Designing a nanobody against an aldehyde-activating protein

The starting design is a 116-residue nanobody that sits across the strands and adjoining loops of an aldehyde-activating protein from Actinomycetota, possibly a single domain of that protein. Every structure and outcome here is a computed view of the interface, with no laboratory measurement behind it.

Target sequence: MSEHHEGGCLCGGVRYRVNGPLRDITTCHCGECRRTHGGAAPYTACPDDQLELLADVGLAWIESPHSTTNAVRGFCANCGSSLFWKAPDRDYTAIAAGSVDEPSGLHSVDHIWWDARADWEVPDGLPTGGTGTSATE

Starting nanobody: QVQLQESGGGLVQAGGSLRLSCAASGNIDSIIYMGWYRQAPGKEREFVAGILGGGTNYADSVKGRFTISRDNAKNTVYLQMNSLKPEDTAVYYCAAISTSRIRGYWGQGTQVTVSS

Structure prediction before any mutation:
Amino acid sequence: MSEHHEGGCLCGGVRYRVNGPLRDITTCHCGECRRTHGGAAPYTACPDDQLELLADVGLAWIESPHSTTNAVRGFCANCGSSLFWKAPDRDYTAIAAGSVDEPSGLHSVDHIWWDARADWEVPDGLPTGGTGTSATE
Amino acid sequence: QVQLQESGGGLVQAGGSLRLSCAASGNIDSIIYMGWYRQAPGKEREFVAGILGGGTNYADSVKGRFTISRDNAKNTVYLQMNSLKPEDTAVYYCAAISTSRIRGYWGQGTQVTVSS
């Protein structure tokens, strides 16, 4: 099996490889995601041990302190691309889905934190969950 | 690899204080985040306090009572716990995030017991 994915930020300073499959896309509507991304944020993920940084020029980290876990968000300080979300109590890294090189083979499959969604959101018919209890978290 | 070792747990009366320590060793230059989590019997592990660079964050339940700090020279993070309550009883875990492989690390935990 040789499935792999690559991706990176807008400017190319941060590049990564995933040596294995990516999880299908969950869209997060929590308040931190909405303010970080300007709206609900589509995420994929992979196990930590399958994620490899190829280049890290501009990679920077900020806190993501809300809810029941404290996490950090990785982004490119040169171009502003959001890339990574990592909490120490998870064995995976979440990856901003828009940073994955196409073709990705991925599909949007559900929403989490749906009750926190912006008042301008229109339902798309995919399953919704509350506090991150989605089957795809 | 990063290794984390907690110390400073124990038994204390309500209203008392404890200071927890977590010493990091190994590939410590890649650590960007250190923090404390706790797990009470029959409950899920929960965030307590974290430090990233110079910024600190706290769970609402401990704000004003707990203080996290970091001694970069000793690669050690501390949790000063004041005004302790029985509901603070838990195993306290040190956590770190390394950016060289974007990976989390945990200590073995230290028991804190607050008696009424």

Numbering runs sequentially along each chain rather than by an antibody scheme. The binder's CDR3 lies against target Trp61, Lys86, Pro88 and their neighbours, while CDR1 and CDR2 meet around target Val72 and Glu63. The framework joins in too, with binder Phe47 against target Asn70, and binder Tyr37 and Trp106 against target Pro88. Each step makes one swap in the running best, which at first is this design.

1. Gly50Tyr changes a CDR2 glycine that only grazes target Glu63 and Asn70. Think of this swap as a predicted downgrade to binding. The variant has no reliable placement on the target, so there are no new contacts to read. A large ring may be hard to accommodate where there was no side chain, and Gly50 stays.

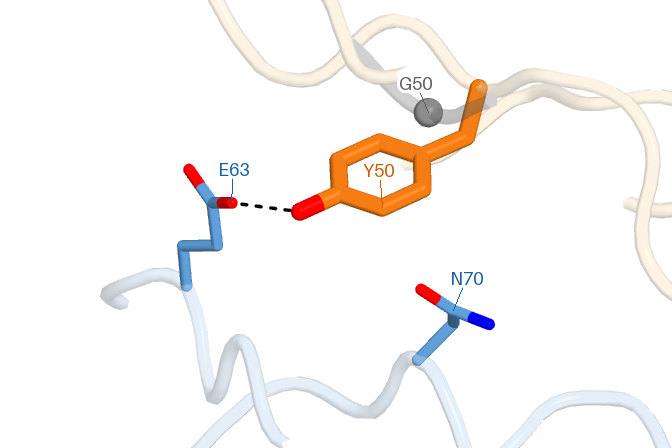
Binder Gly50Tyr beside target Glu63 and Asn70, with the old residue gray, the new side chain orange and target residues blue. The close-ups each come from a single predicted structure, whose polar contacts are dashed; the text follows the consensus of the predictions, so the two can differ.

2. Ile97Leu alters a CDR3 side chain resting on target Val72, Lys86, Ala87 and Pro88. Following this swap, the binder is expected to hold the target less tightly, and its docking becomes uncertain. Leucine is just as large and greasy but branches farther from the backbone, so shape probably matters here. Ile97 remains.

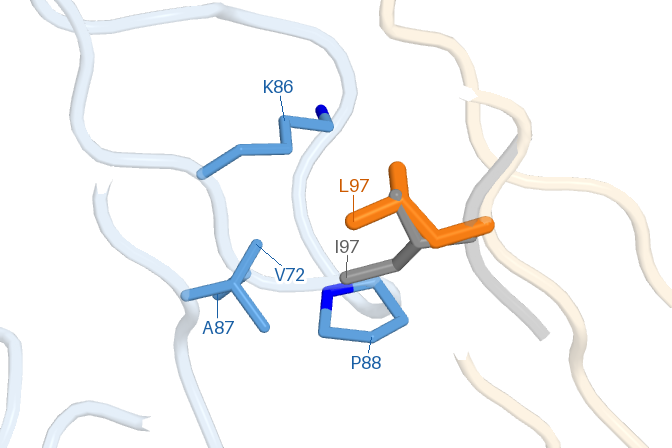
Binder Ile97Leu with target Val72, Lys86, Ala87 and Pro88.

3. Leu52Val shortens a CDR2 residue lying against target Ile62, Glu63 and Val72. The predicted call is that it does essentially nothing to binding. Valine still reaches Glu63 and Val72 but lets go of Ile62, suggesting that this last contact contributes little. The running best keeps Leu52.

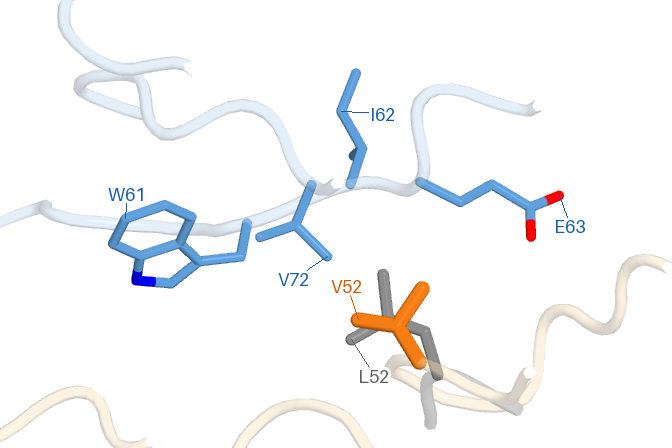
Binder Leu52Val with target Trp61, Ile62, Glu63 and Val72.

4. Ile102Thr replaces the CDR3 residue nestled among target Leu51, Leu53, Trp61, Phe84, Lys86 and Thr93. The computed verdict is reduced binding, and no convincing pose emerges. Threonine keeps isoleucine's branching but is smaller and carries a hydroxyl, which likely suits this largely hydrophobic patch poorly. Ile102 is retained.

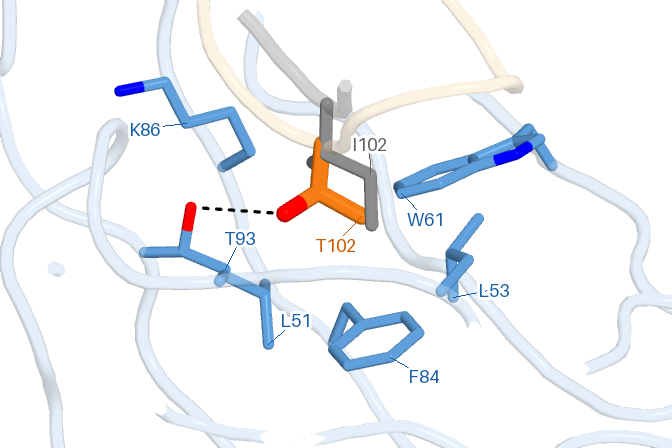
Binder Ile102Thr among target Leu51, Leu53, Trp61, Phe84, Lys86 and Thr93.

5. Ile51Leu changes a CDR2 residue with no consistent target contact. Think of it as a roughly neutral swap for predicted binding. Leucine finds no lasting contact either, as one might expect of a conservative change outside the contact surface. It is not carried forward.

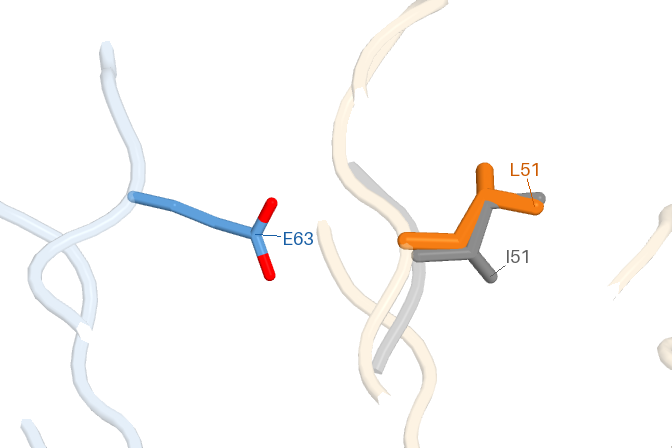
Binder Ile51Leu with target Glu63.

6. Ile102Pro returns to the isoleucine held by target Leu51, Leu53, Trp61, Phe84, Lys86 and Thr93. With this swap, the binder is predicted to bind less tightly, and it has no dependable pose. Proline's ring curls back onto the backbone, so it probably cannot fill the same space and may also distort CDR3. Ile102 stays.

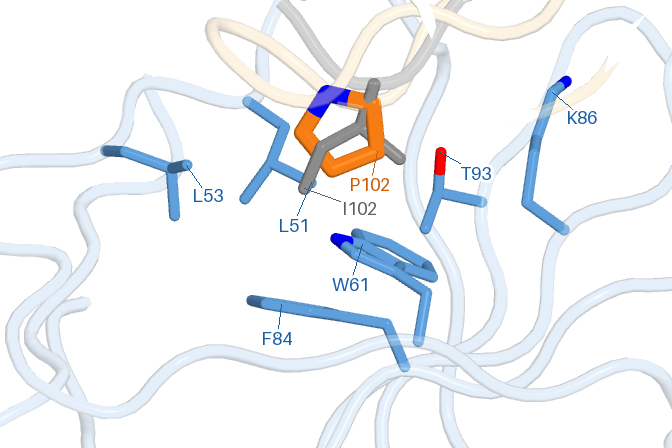
Binder Ile102Pro among target Leu51, Leu53, Trp61, Phe84, Lys86 and Thr93.

7. Ile97Ser puts a small polar residue in place of the isoleucine touching target Val72, Lys86, Ala87 and Pro88. The predicted call is reduced binding, and where the variant would sit is unclear. Taken with the leucine result, this suggests that the site needs both nonpolar bulk and a particular shape. The running best keeps Ile97.

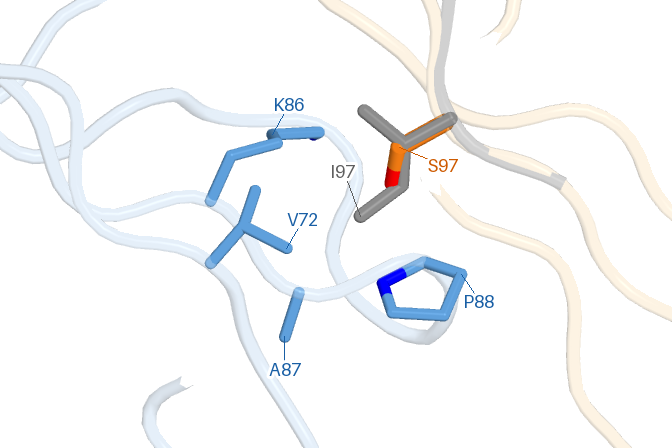
Binder Ile97Ser, laid onto the earlier design's pose, with target Val72, Lys86, Ala87 and Pro88.

8. Thr99Ser removes a methyl group from a CDR3 residue leaning on target Trp61. The computed verdict is greatly improved binding. Serine still packs against Trp61 and now hydrogen-bonds to it, and binder Leu52 also comes into contact with that tryptophan. Losing the methyl may let the loops settle more snugly around the ring, though the contacts cannot separate that effect from the new bond. Ser99 enters the running best.

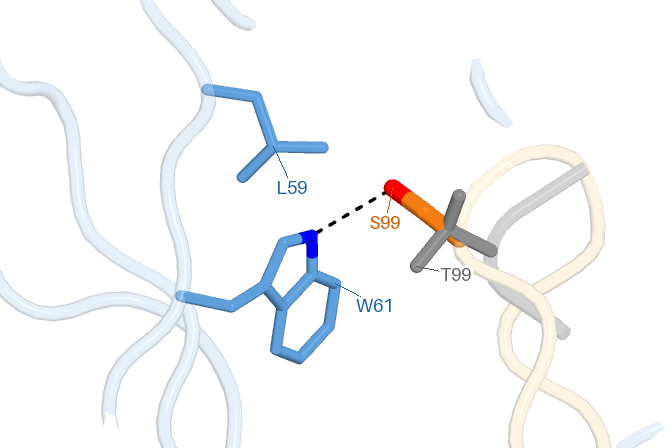
Binder Thr99Ser beside target Leu59 and Trp61.

9. Gly104Ser adds a side chain to a CDR3 position that only brushes target Asp48, Lys86 and Pro88. Think of this as a predicted upgrade to binding. Serine packs on Pro88 and hydrogen-bonds to its backbone, while binder Ile97 loses touch with target Ala87. Proline offers a backbone carbonyl as an acceptor, and a short donor seems well placed to use it. Ser104 is carried forward alongside Ser99.

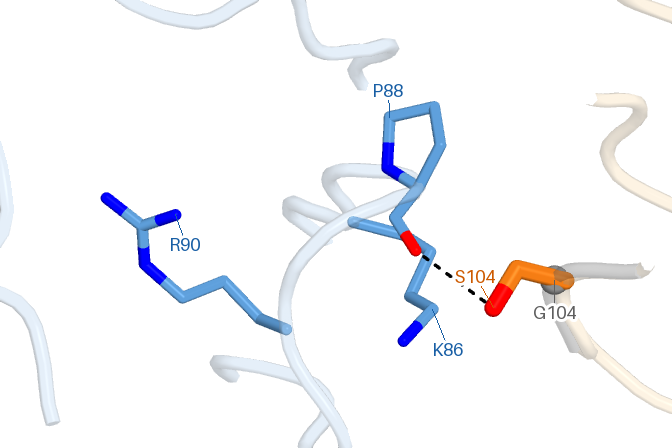
Binder Gly104Ser with target Lys86, Pro88 and Arg90.

10. Tyr33Ala removes a CDR1 ring that now covers target Glu63, Asn70, Val72 and Pro88 and hydrogen-bonds to Asn70. Following the swap, the binder is expected to bind less tightly. Alanine scarcely reaches Asn70 and Val72. Binder Tyr37, Phe47 and Asn57 gain contacts with target Thr69, Thr68 and His66 respectively, but Asn57 leaves target Glu63, and binder Ser99 loses its bond to target Trp61. The ring apparently helps seat the whole interface, and Tyr33 stays.

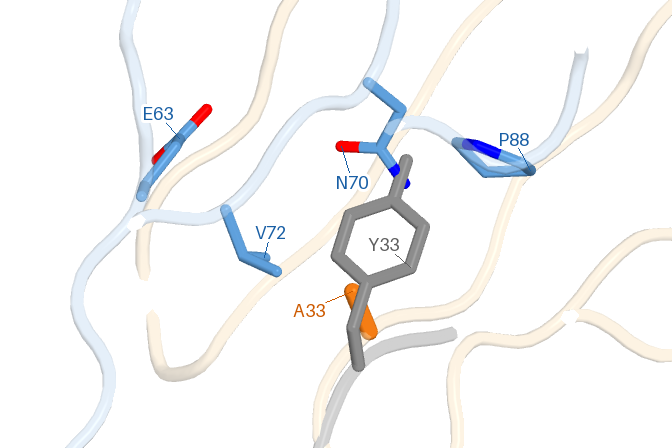
Binder Tyr33Ala with target Glu63, Asn70, Val72 and Pro88.

11. Ser99Met lengthens the residue that packs against and hydrogen-bonds to target Trp61. The predicted call is a large reduction in binding. Methionine still touches Trp61 but makes no hydrogen bond, and binder Ile32 comes away from target Val72. Since even threonine does much worse than serine, crowding is a likely cause. Ser99 remains.

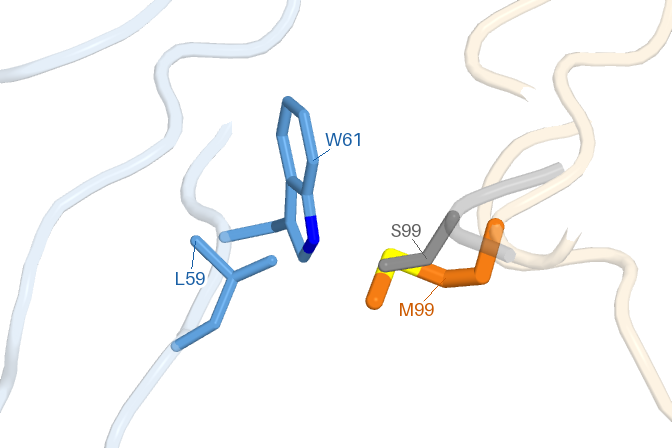
Binder Ser99Met beside target Leu59 and Trp61.

12. Ile102Asn introduces an amide where isoleucine now contacts target Leu51, Leu53, Trp61, Phe84 and Lys86. The computed verdict is sharply reduced binding. Asparagine holds on to Leu51 alone, and the losses spread: binder Ile32 leaves target Val72, binder Asn57 leaves target Pro65, and binder Ser99 no longer bonds to target Trp61. Along with threonine and proline, this points to Ile102 as a hydrophobic anchor for the pose. It is kept.

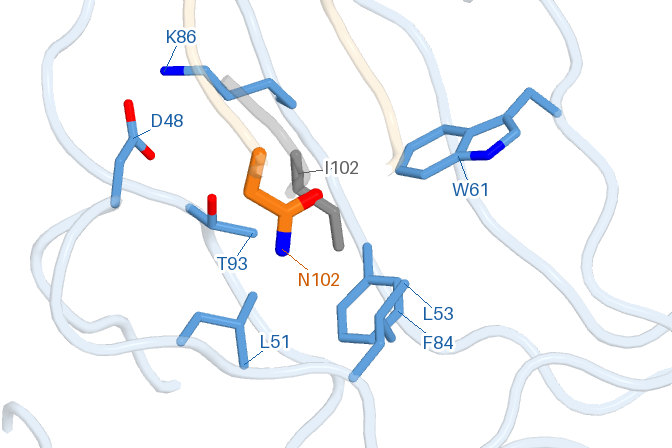
Binder Ile102Asn with target Leu51, Leu53, Trp61, Phe84 and Lys86.

13. Tyr33Trp enlarges the ring that lies on target Glu63, Asn70, Val72 and Pro88 and hydrogen-bonds to Asn70. Think of it as an upgrade to modelled binding. Tryptophan gives up Asn70, keeps the other packing partners and hydrogen-bonds to Glu63. The indole NH is a natural donor for a carboxylate, and the broader ring may cover the nonpolar Val72 and Pro88 better. Trp33 joins Ser99 and Ser104 in the running best.

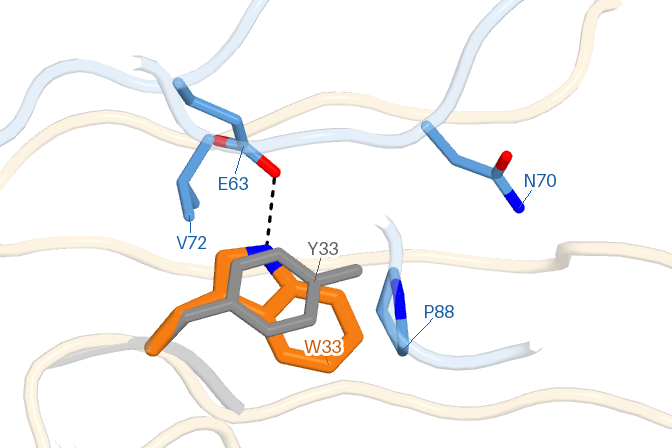
Binder Tyr33Trp with target Glu63, Asn70, Val72 and Pro88.

14. Ser100Glu places a negative charge at a CDR3 position that just skims target Leu53. After this swap, the binder is predicted to bind about as tightly as the running best. Glutamate makes the same glancing contact and probably points mostly into solvent. The running best keeps Ser100.

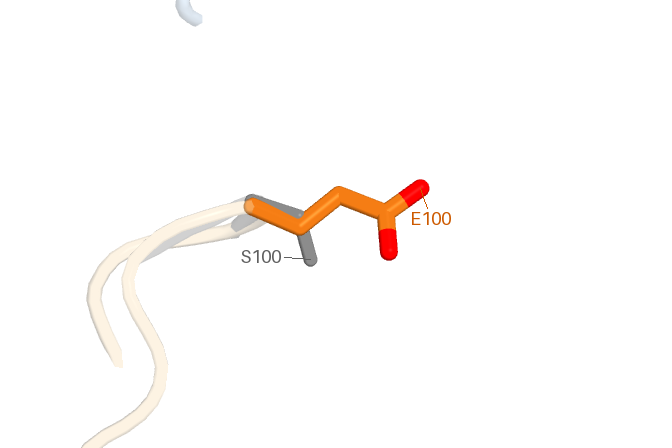
Binder Ser100Glu, with no target residue close enough to be drawn.

15. Gly50Tyr is now made in the design carrying Trp33, Ser99 and Ser104, where the glycine only grazes target Glu63. The predicted call is weaker binding. This time there is a pose to inspect, with tyrosine packing on Glu63 and Asn70 and hydrogen-bonding to Glu63. Binder Asn57, Ile102 and Arg103 gain contacts with target Asn70, Thr93 and Asp49 respectively. However, binder Trp33 loses Glu63 altogether, and binder Ile32 loses target Val72. The new ring seems to crowd out better interactions, in keeping with a shortage of room in step 1. Gly50 stays.

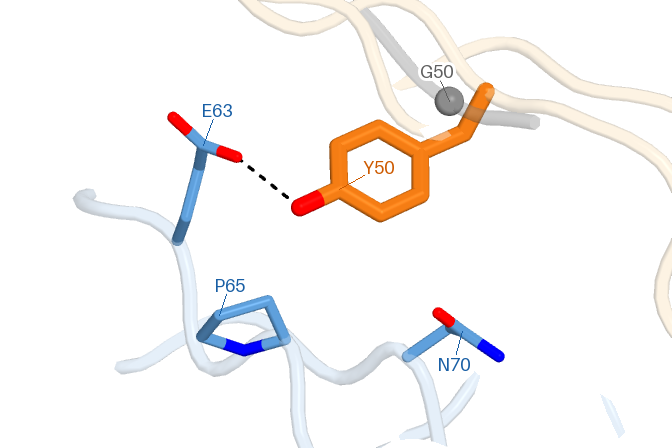
Binder Gly50Tyr with target Glu63, Pro65 and Asn70.

16. Ser99Gly removes the side chain from the residue that touches and hydrogen-bonds to target Trp61. The computed verdict is essentially unchanged binding. Glycine only brushes target Leu53, Leu59 and Trp61, while binder Ile102 picks up target Thr93 and binder Arg103 bonds to the backbone of target Asp48. Those gains may compensate, but with glycine matching serine and both threonine and methionine far behind, small size looks more important than the hydrogen bond. Ser99 is retained.

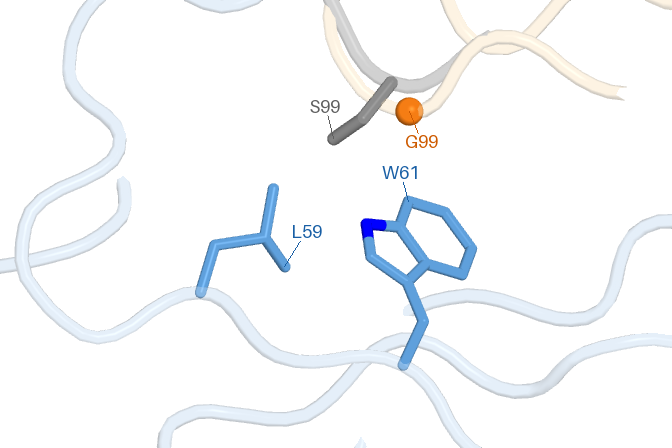
Binder Ser99Gly beside target Leu59 and Trp61.

The best design overall is the one from step 13, carrying Tyr33Trp, Thr99Ser and Gly104Ser. Its interface is modelled with confidence, and its predicted binding is far better than that of the starting design.

Final nanobody: QVQLQESGGGLVQAGGSLRLSCAASGNIDSIIWMGWYRQAPGKEREFVAGILGGGTNYADSVKGRFTISRDNAKNTVYLQMNSLKPEDTAVYYCAAISSSRIRSYWGQGTQVTVSS

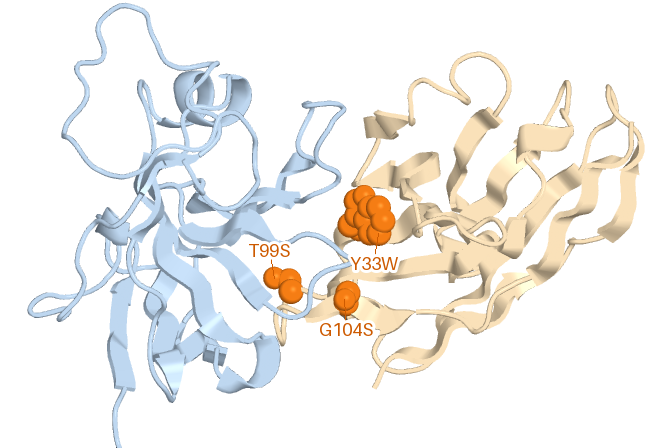
The whole final complex, with the target pale blue, the binder pale orange and the side chains changed by Tyr33Trp, Thr99Ser and Gly104Ser as orange spheres.

Against this target, the predictions favor a binder anchored by well-fitted hydrophobic side chains. They prefer isoleucine at binder position 102, in the patch formed by target Leu51, Leu53, Trp61 and Phe84, and again at position 97, against target Val72, Lys86 and Pro88. Binder position 33 does best with a large aromatic, particularly a tryptophan that can bond to target Glu63. Around these anchors, small residues are favored: serine or glycine at binder position 99 beside target Trp61, serine at 104 to reach the backbone of target Pro88, and glycine at 50. Binder Ile32, Tyr37, Phe47 and Trp106 also line the interface, though their preferences are untested, while positions 51, 52 and 100 tolerate the swaps tried without gaining from them.

The predictions argue against polar residues at 97 or 102, leucine at 97, proline at 102, stripping the ring from 33, and adding bulk at 50 or 99. They also suggest judging any new contact by what it displaces, since a swap can gain a hydrogen bond and still weaken the modelled interface.